The target is an antibiotic biosynthesis monooxygenase from Rhodobacterales, or possibly one domain of it. The site is a helical stretch of its surface, and the binder is an antibody Fv.

Target sequence: MYARITPYKMKPGSKDAAMKIMDKLKDQIMALPGQHSFLNVLDDKAGSGYVVSTTELSETSPETAEKIKGLWANFASYIEGQPQAHSFEVLADWKR

Starting heavy and light chains: VH: EVKLVESGGGLVQPGGSLRLACATSGFTFSDYQMSWVRQPPGKALEWLGFIRSKVFGETTEYSASVKGRFTISRDNSQSSLYLQMNTLRAEDSATYYCARSMEGKLDNIAYWGQGTLVTVSA VL: DIVMTQSPSSLAVSAGEKVTMNCKSSQSLRKRYRVLNKLAWYQQKPGQSPKLLIYWADERASGVPDRFTGSGSGTDFALTISSVQAEDLAVYYCKQSLSGFTFGGGTKLEIK

Folding the sequences together gives this model.
């Protein structure tokens, strides 16, 4: 199990619009190859957020990377810059 | 061009069985969630169940009205959807539609076949 | 199970009139902490298969005229046709997609 963690910065006043777009993309996000879970967190006061996506695949294919880039493009008006993902090995994933 | 063509409808006695098929073309069948929906003559639409796409494990969900009697299956190599109907009753008489979701929007049925008529009568 | 109730069951109007039909669900079609309402509207003209008009309560499907507007949230939804045309003669169904799918009983629109 691996995780892609993407820090992002939300523009002021953009939370509600971004959440609506995120809800519209749920099925596409969960259909990504190997996709296991998706968590998006935001400190609204600071505008700082993270997307944590877990996957069974150790590598992201060029095709999947292009799909992910296209998904982020839907948020271009609501986030600052171009978010960059970082890859991690999951050492523990406990749920109640 | 997205095409959905139902077949296998006809006259059947109560307690009988019938298998419907839906031949599809114009899209990558394995990528899409598929539904069966019926409509008795002059009555409302009734969703029967769906089968998920390949990436979601091809699992099924059914309405309470047909659960245990009807089985949805798919053959991705033949781009075909099936409905096996067992223990048929008069209230199962309807036009049966094959239906496909929107791309990437599983909760929205966007494409419908023309339907096949099933009549359950003694 | 989610029950979908449509009203009125039928109505007749003159061309050019504005009509509003309603759909009520037995429970909210928007989950807590979510934004989208899981409601769609379908049009079925006589002798034809259903056609998707509106999804997510207010999103117009491709090719659907601007005179069709979806509104509402939670448990109460409406479809409005701002200036009814002769070709709008149909039965209109709402559908929930929060837990399985459920269609309402339909609203039949006739043109005088």
């Amino acid at each position: 199990m691996y995780a892609r963690i993407t820090p992002y910065k939300m523009k002021p006043g953009s939370k509600d619009a971004a959440m609506k777009i995120m809800d519209k993309l749920k099925d596409q996000i969960m259909a990504l190859p190997g996709q296991h879970s998706f968590l998006n967190v935001l400190d609204d006061k600071a505008g700082s957020g993270y997307v944590v996506s877990t996957t069974e695949l150790s590598e992201t294919s060029p095709e999947t990377a292009e799909k992910i880039k296209g998904l982020w493009a839907n948020f271009a008006s609501y986030i600052e810059g171009q978010p960059q993902a970082h890859s991690f090995e999951v050492l523990a994933d406990w749920k109640r | 061009e997205v095409k959905l063509v139902e077949s296998g409808g006809g006259l059947v006695q109560p307690g009988g069985s019938l298998r419907l098929a839906c031949a599809t073309s114009g899209f990558t069948f394995s990528d899409y969630q598929m539904s069966w929906v019926r409509q008795p003559p002059g009555k409302a639409l009734e969703w029967l169940g769906f089968i998920r796409s390949k990436v979601f494990g091809e699992t099924t969900e059914y309405s309470a009205s047909v659960k245990g009697r009807f089985t949805i299956s798919r053959d991705n190599s033949q781009s075909s959807l099936y409905l096996q109907m067992n223990t048929l009753r008069a209230e199962d008489s309807a036009t049966y539609y094959c239906a496909r979701s929107m791309e990437g929007k599983l909760d929205n049925i966007a494409y419908w076949g023309q339907g096949t008529l099933v009549t359950v009568s003694a | 199970d989610i029950v979908m109730t449509q009203s009125p069951s039928s109505l007749a109007v003159s061309a050019g009139e504005k009509v509003t039909m309603n759909c009520k669900s037995s429970q909210s079609l928007r989950k807590r902490y979510r934004v989208l309402n899981k409601l769609a509207w379908y049009q079925q003209k006589p002798g034809q298969s259903p056609k998707l008009l509106i999804y997510w309560a207010d999103e117009r499907a491709s090719g659907v005229p601007d005179r069709f507007t979806g509104s509402g949230s939670g448990t109460d939804f409406a479809l409005t046709i701002s200036s009814v045309q002769a070709e709008d003669l149909a039965v209109y169904y709402c559908k929930q997609s929060l837990s399985g799918f459920t269609f309402g009983g339909g609203t039949k629109l006739e043109i005088k």

Numbering is sequential along each chain and follows no antibody scheme. Binder residues are always marked heavy or light. The structures and binding outcomes here are computational estimates, and none has been measured.

The target's site comprised the charged Lys20, Asp23, Lys24 and Asp27, the polar Gln28, and the nonpolar Met19, Met22, Met30 and Ala31. In the starting model, the light chain covered target Lys20, Asp23 and Lys24, while the heavy chain met Asp27 through CDR-H3 and Met30 and Ala31 through CDR-H2. Each round began from the best design so far.

## Round 1: heavy G104K / light V35R

Two changes came together, heavy G104K in CDR-H3 and light V35R in CDR-L1. The glycine had grazed target Asp27 and Gln28, while the valine lay against target Lys20 and made a backbone hydrogen bond to Asp23. The pair was predicted to weaken binding severely and was dropped.

The variant could not be placed reliably on the target. Long cationic side chains may have been hard to accommodate, but neither change can be blamed individually.

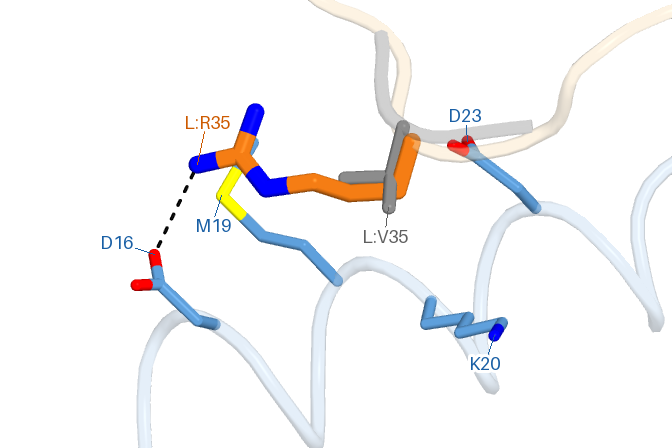
Light V35R is shown with target Asp16, Met19, Lys20 and Asp23, with the old side chain gray, the new one orange and the target residues blue. Dashes in these pictures mark polar contacts in a single prediction; the discussion ignores those that don't recur across predictions.

## Round 2: light D58K

Light D58K reversed the charge of a CDR-L2 aspartate that was just within reach of target Lys20. It came out far behind the starting design in the prediction, and the aspartate stayed.

No dependable model of the complex emerged. Repulsion between the new lysine and target Lys20 is a plausible cause.

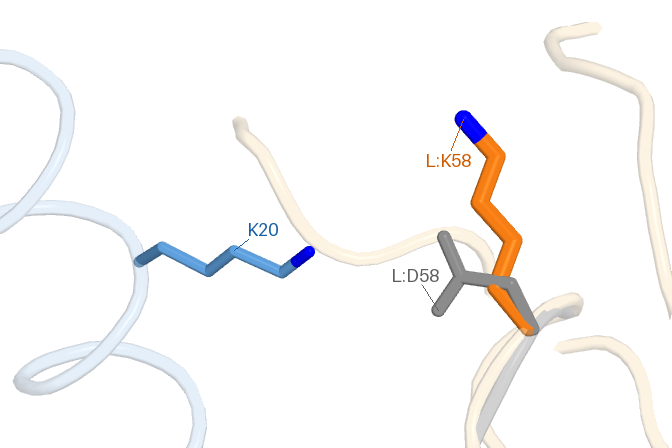
Light D58K is laid onto the earlier design's pose, beside target Lys20.

## Round 3: light R34T

Light Arg34 in CDR-L1 rested against target Asp23 and formed a salt bridge with it, but also lay near the like-charged target Lys26. With light R34T, predicted binding was essentially unchanged, and the change was not kept.

Threonine still touched target Asp23. Losing the salt bridge may have been offset by relief of the repulsion.

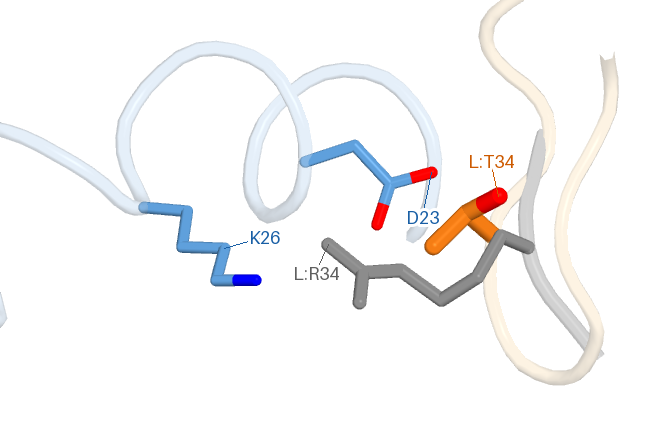
Light R34T is shown with target Asp23 and Lys26.

## Round 4: heavy F56S

Heavy F56S removed a CDR-H2 aromatic ring that lay over target Met30 and Ala31. The modelled interaction got much weaker, so the starting design stood.

The binder's position became uncertain. Serine is probably too small and polar to cover this hydrophobic patch.

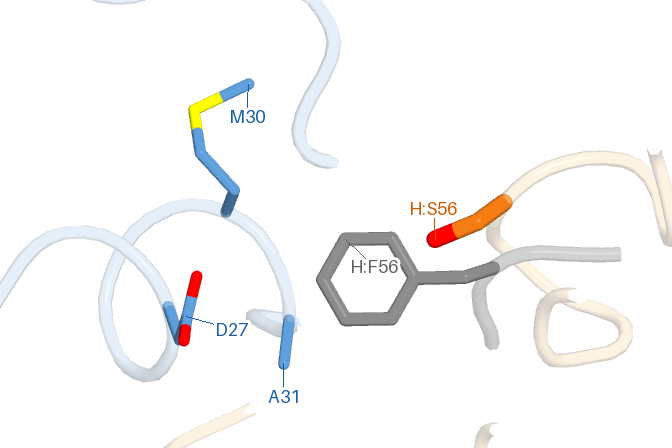
Heavy F56S is shown with target Asp27, Met30 and Ala31.

## Round 5: heavy L106N

In CDR-H3, heavy Leu106 sat against target Asp27 and made a backbone hydrogen bond to it. Heavy L106N was predicted to strengthen binding and gave a new best design so far.

Asparagine made the same contacts, so these alone do not explain the gain. A neutral amide may be a better neighbour for a carboxylate than a hydrocarbon side chain is.

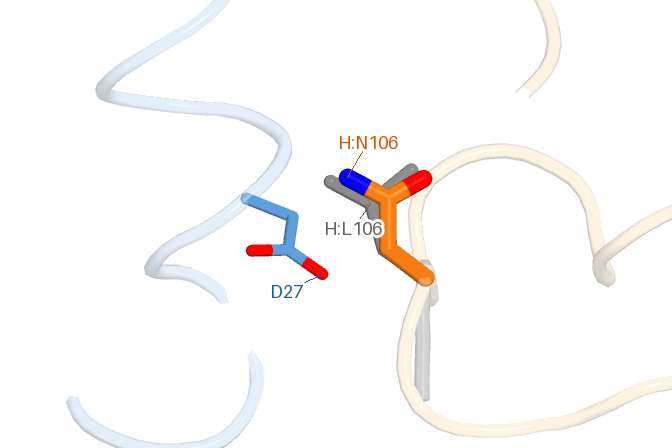
Heavy L106N is shown beside target Asp27.

## Round 6: heavy R52K

Heavy R52K exchanged one basic residue for another at a CDR-H2 position with no consistent target contact. The variant was about level by the score, and arginine was retained.

Lysine also found no lasting partner on the target, which probably explains the indifference.

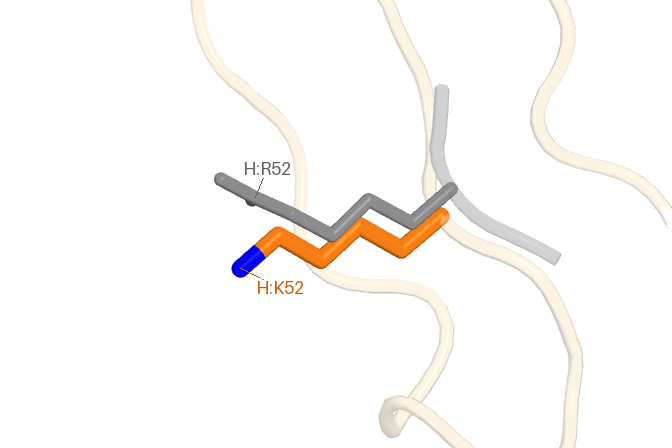
Heavy R52K is shown with no target residue near enough to draw.

## Round 7: heavy V55L

Heavy V55L enlarged the CDR-H2 side chain that touched target Ala31. This was predicted to diminish binding and was discarded.

Leucine reached only the same alanine. Its extra bulk found no new partner and may have made the loop harder to seat.

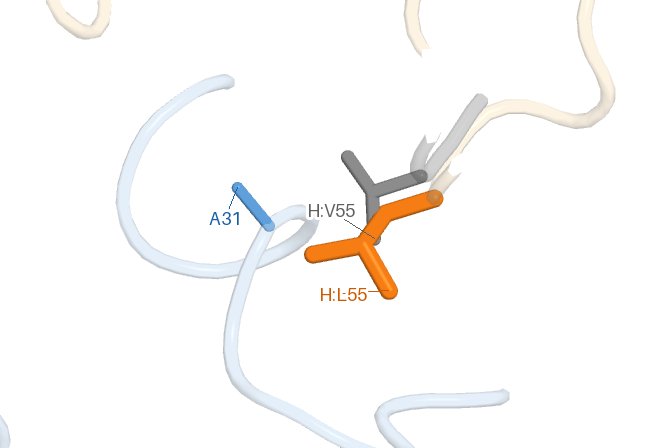
Heavy V55L is shown next to target Ala31.

## Round 8: light L36V

Light Leu36 in CDR-L1 lay across target Lys20, Asp23 and Lys24, with a backbone hydrogen bond to Asp23. Shortening it by light L36V gave a design inferior by the score, so leucine stayed.

Valine kept the hydrogen bond and the contacts with target Asp23 and Lys24 but lost Lys20. Elsewhere, light Val35 lost its packing against target Asp23, and heavy Phe56 gained contact with target Asp27. Leucine's length probably helps it span the aliphatic stems of both lysines.

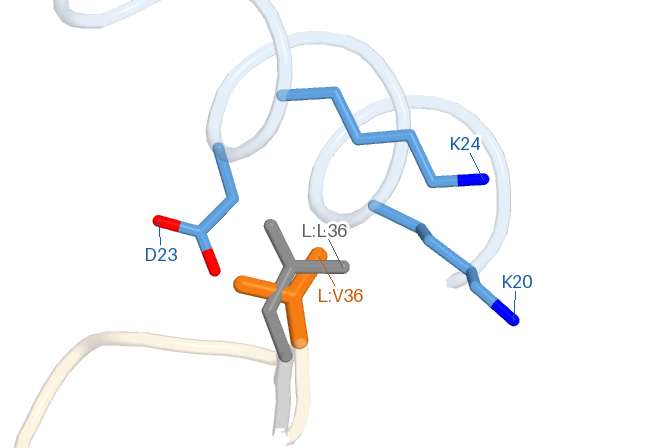
Light L36V is shown with target Lys20, Asp23 and Lys24.

## Round 9: heavy K105Q

Heavy K105Q removed the charge from a CDR-H3 residue that only brushed target Asp27. It came out ahead in the prediction and was carried forward with heavy L106N.

Glutamine was just as peripheral, but other contacts shifted. Heavy Phe56 settled against target Asp27, and light Asp58 formed a salt bridge with target Lys20. Target Asp23 lost its packing with light Arg34 and light Val35, and its backbone hydrogen bond with light Leu36. The benefit may therefore have been indirect, through a small adjustment in how the Fv sat.

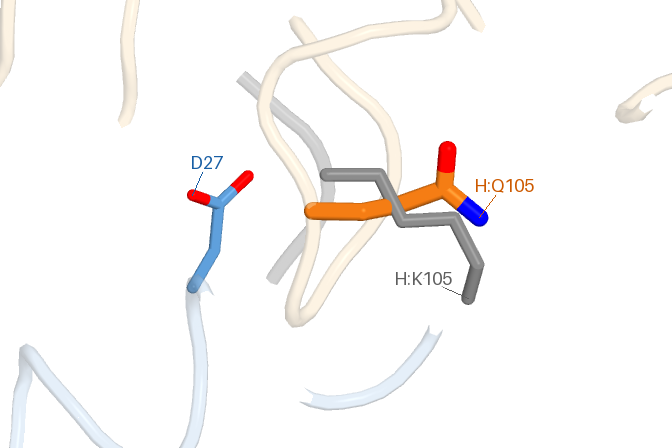
Heavy K105Q is shown with target Asp27.

## Round 10: heavy F56V

The ring of heavy Phe56 now covered target Asp27, Met30 and Ala31. Replacing it with a smaller hydrophobic group, heavy F56V, was predicted to weaken binding, and the ring was kept.

Valine made only glancing contact with target Met30 and Ala31, suggesting that this position needs reach as well as hydrophobicity.

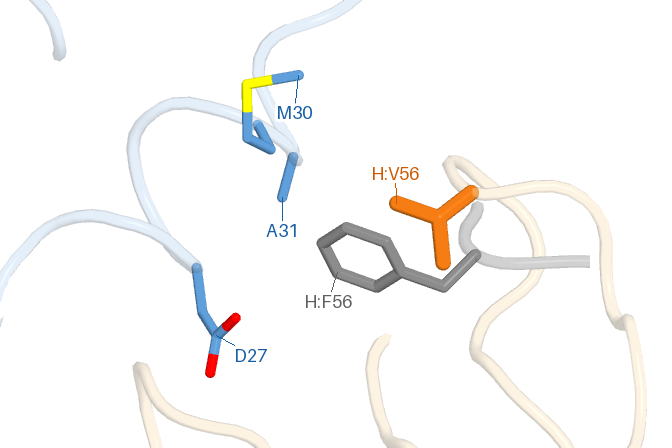
Heavy F56V is shown with target Asp27, Met30 and Ala31.

## Round 11: heavy V55A

Heavy V55A trimmed the valine resting on target Ala31. The modelled interaction stayed much the same, and the best design so far was left as it was.

Alanine preserved the contact, so a methyl group appeared sufficient here.

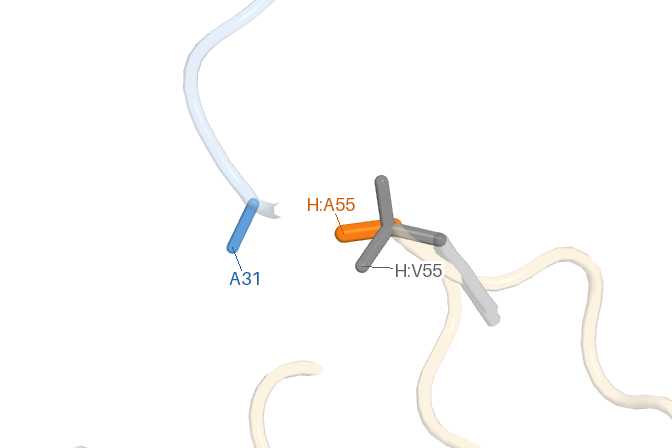
Heavy V55A is shown beside target Ala31.

## Round 12: heavy F56H

Heavy F56H put an imidazole in place of the phenyl ring over target Asp27, Met30 and Ala31. The variant was far inferior by the score and was set aside.

Histidine held on to target Met30 alone. A smaller, more polar ring seemed a poor match for this largely nonpolar surface.

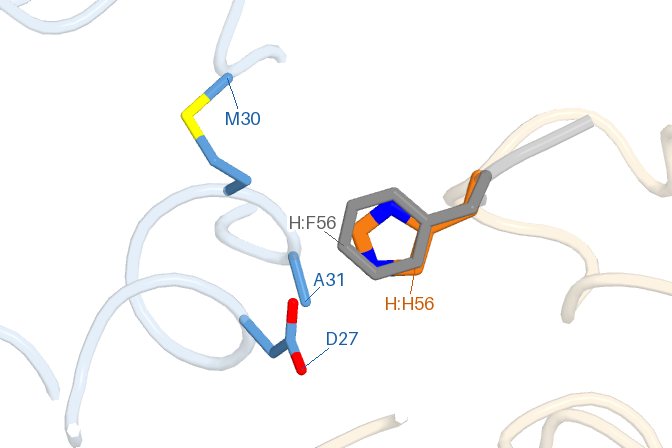
Heavy F56H is shown with target Asp27, Met30 and Ala31.

## Round 13: heavy F56S

Heavy F56S was tried again, now in a design where the phenylalanine touched target Asp27 as well as Met30 and Ala31. It was predicted to diminish binding sharply and was not retained.

Serine made no persistent contact with the target. Similar outcomes in two backgrounds support the idea that the ring's packing mattered.

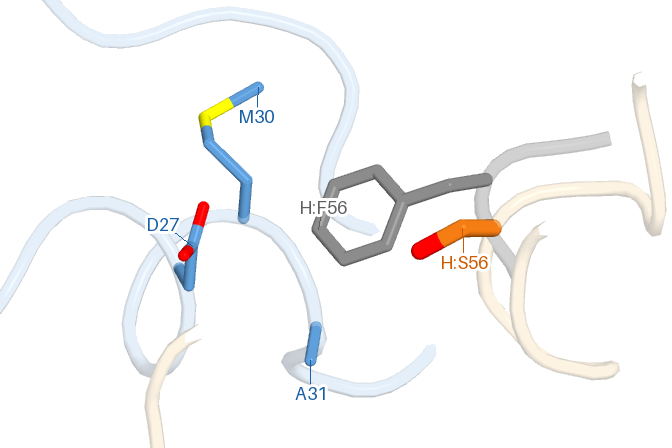
Heavy F56S is shown near target Asp27, Met30 and Ala31.

## Round 14: heavy G104L

Heavy Gly104 in CDR-H3 skimmed target Lys24, Asp27 and Gln28. Adding a side chain with heavy G104L made the modelled interaction weaker, and glycine remained.

Leucine lay against target Gln28, and heavy Asp107 was no longer close to the like-charged target Asp27. Both look favourable, so the contacts do not account for the loss. The loop may depend on glycine's small size or backbone freedom.

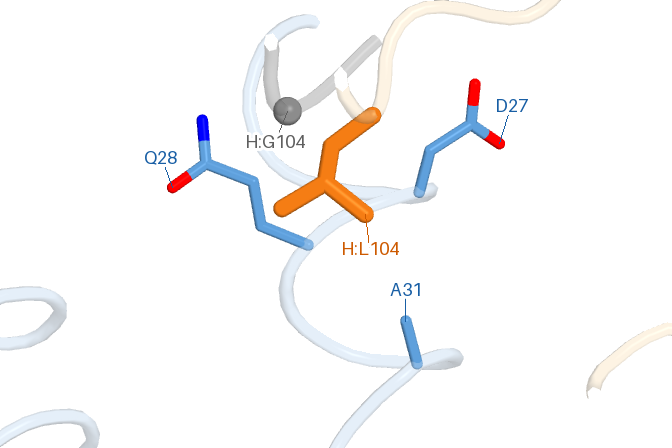
Heavy G104L is shown with target Asp27, Gln28 and Ala31.

## Round 15: light V35T

Light V35T swapped a methyl for a hydroxyl on the CDR-L1 residue lying against target Met19 and Lys20. It was predicted to boost binding and joined the best design so far.

Threonine kept those contacts and also engaged target Asp23, through packing and both backbone and side-chain hydrogen bonds. The salt bridge from light Asp58 to target Lys20 was lost. A hydrogen-bond donor with valine's shape probably more than repaid that loss.

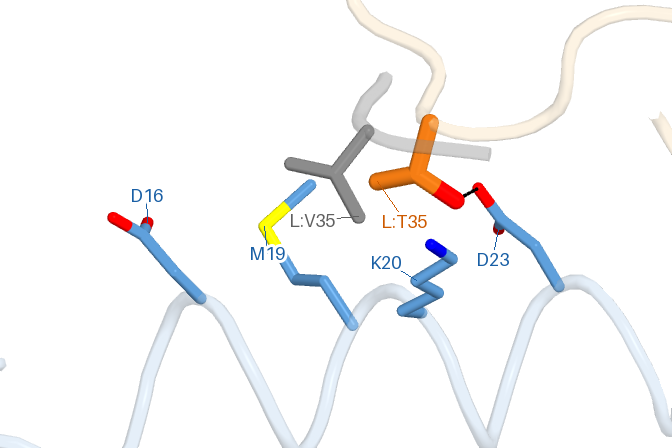
Light V35T is shown with target Asp16, Met19, Lys20 and Asp23.

## Round 16: light R34L

Light R34L replaced the arginine that formed a salt bridge with target Asp23. The variant fell far behind in the prediction, so arginine was kept.

Leucine scarcely reached the aspartate. Since threonine had been tolerated, the position may need a polar partner for target Asp23 more than a charge as such. The backgrounds differed, however, and arginine no longer lay close to target Lys26, so its salt bridge may have been worth more by now.

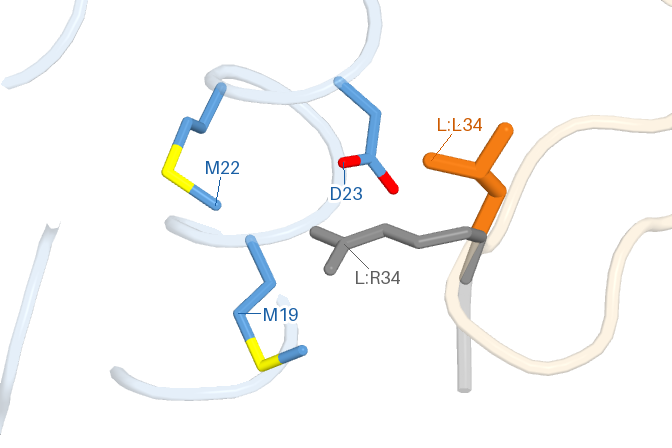
Light R34L is shown with target Met19, Met22 and Asp23.

## Round 17: heavy N106E

Heavy Asn106 touched target Asp27 and made a backbone hydrogen bond to it. Introducing an acid with heavy N106E was predicted to weaken binding, and asparagine stayed.

Glutamate preserved both interactions but brought a negative charge close to target Asp27, which already had heavy Asp107 nearby. Repulsion is the likely cost.

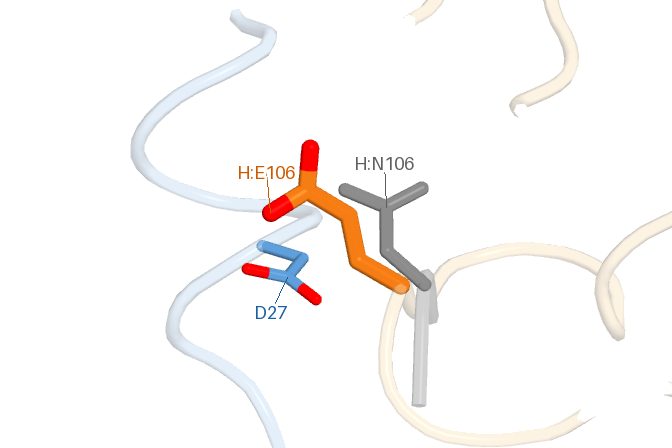
Heavy N106E is shown beside target Asp27.

## Round 18: heavy V55A / light E59D

Heavy V55A / light E59D shortened two side chains, the CDR-H2 valine on target Ala31 and the CDR-L2 glutamate salt-bridged to target Lys24. The combination was superior by the score, and both changes were kept.

Alanine and aspartate each preserved the earlier contact, leaving no obvious structural explanation. The neutral result for heavy V55A in round 11 hints at a contribution from the shorter acid. But that was in an earlier background and light E59D was never tried alone, so the gain belongs to the pair.

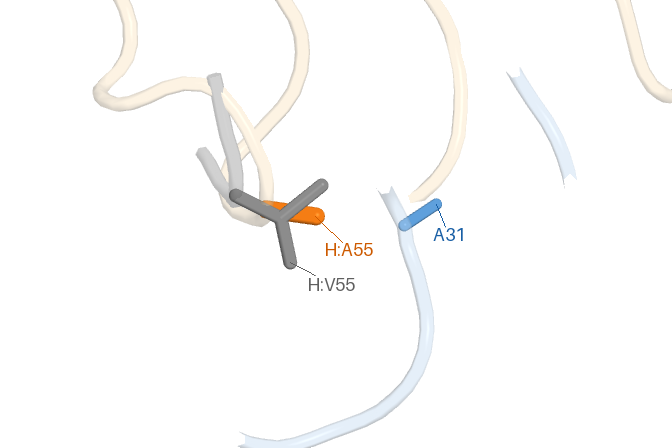
Heavy V55A is shown with target Ala31.

## The resulting design

The best design overall came from round 18. It carried heavy V55A/K105Q/L106N and light V35T/E59D, was predicted to bind far more strongly than the start, and had a confidently modelled interface.

Final sequences: VH: EVKLVESGGGLVQPGGSLRLACATSGFTFSDYQMSWVRQPPGKALEWLGFIRSKAFGETTEYSASVKGRFTISRDNSQSSLYLQMNTLRAEDSATYYCARSMEGQNDNIAYWGQGTLVTVSA VL: DIVMTQSPSSLAVSAGEKVTMNCKSSQSLRKRYRTLNKLAWYQQKPGQSPKLLIYWADDRASGVPDRFTGSGSGTDFALTISSVQAEDLAVYYCKQSLSGFTFGGGTKLEIK

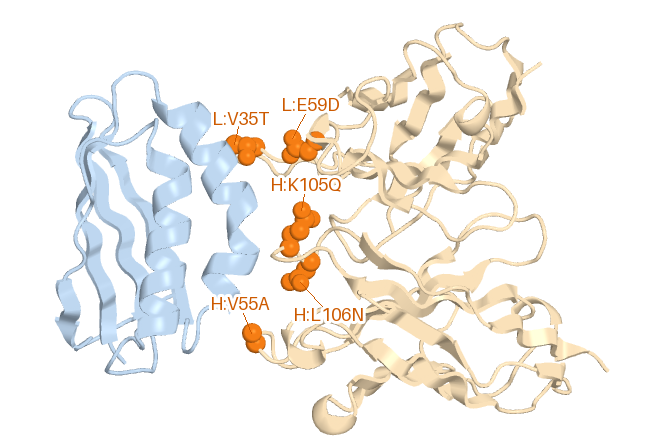
The whole final complex is shown with the target pale blue, the binder pale orange and the side chains that differ from the start as orange spheres.

## What this target wants

At the nonpolar end of the site, the predictions favour a large hydrophobic ring, heavy Phe56, over target Met30 and Ala31 and reaching Asp27. Valine, histidine and serine all fell short. Beside it, heavy position 55 did better with alanine or valine than with leucine.

Around target Asp27, they favour uncharged residues: heavy Gly104, heavy Gln105 and heavy Asn106, the last with a backbone hydrogen bond to the aspartate. Bulk at heavy 104 is best avoided, as are leucine and glutamate at heavy 106.

At target Asp23, the models prefer polar partners, with a salt bridge from light Arg34 and a hydroxyl from light Thr35. Threonine was tolerated at light 34 in the starting design, whereas leucine was very costly later. At the target's lysines, they favour light Leu36 spanning Lys20 and Lys24, an acid at light 59 paired with Lys24, and no lysine at light 58. Light Trp56 also lay against target Lys24 in the starting and final models, but its contribution was never tested.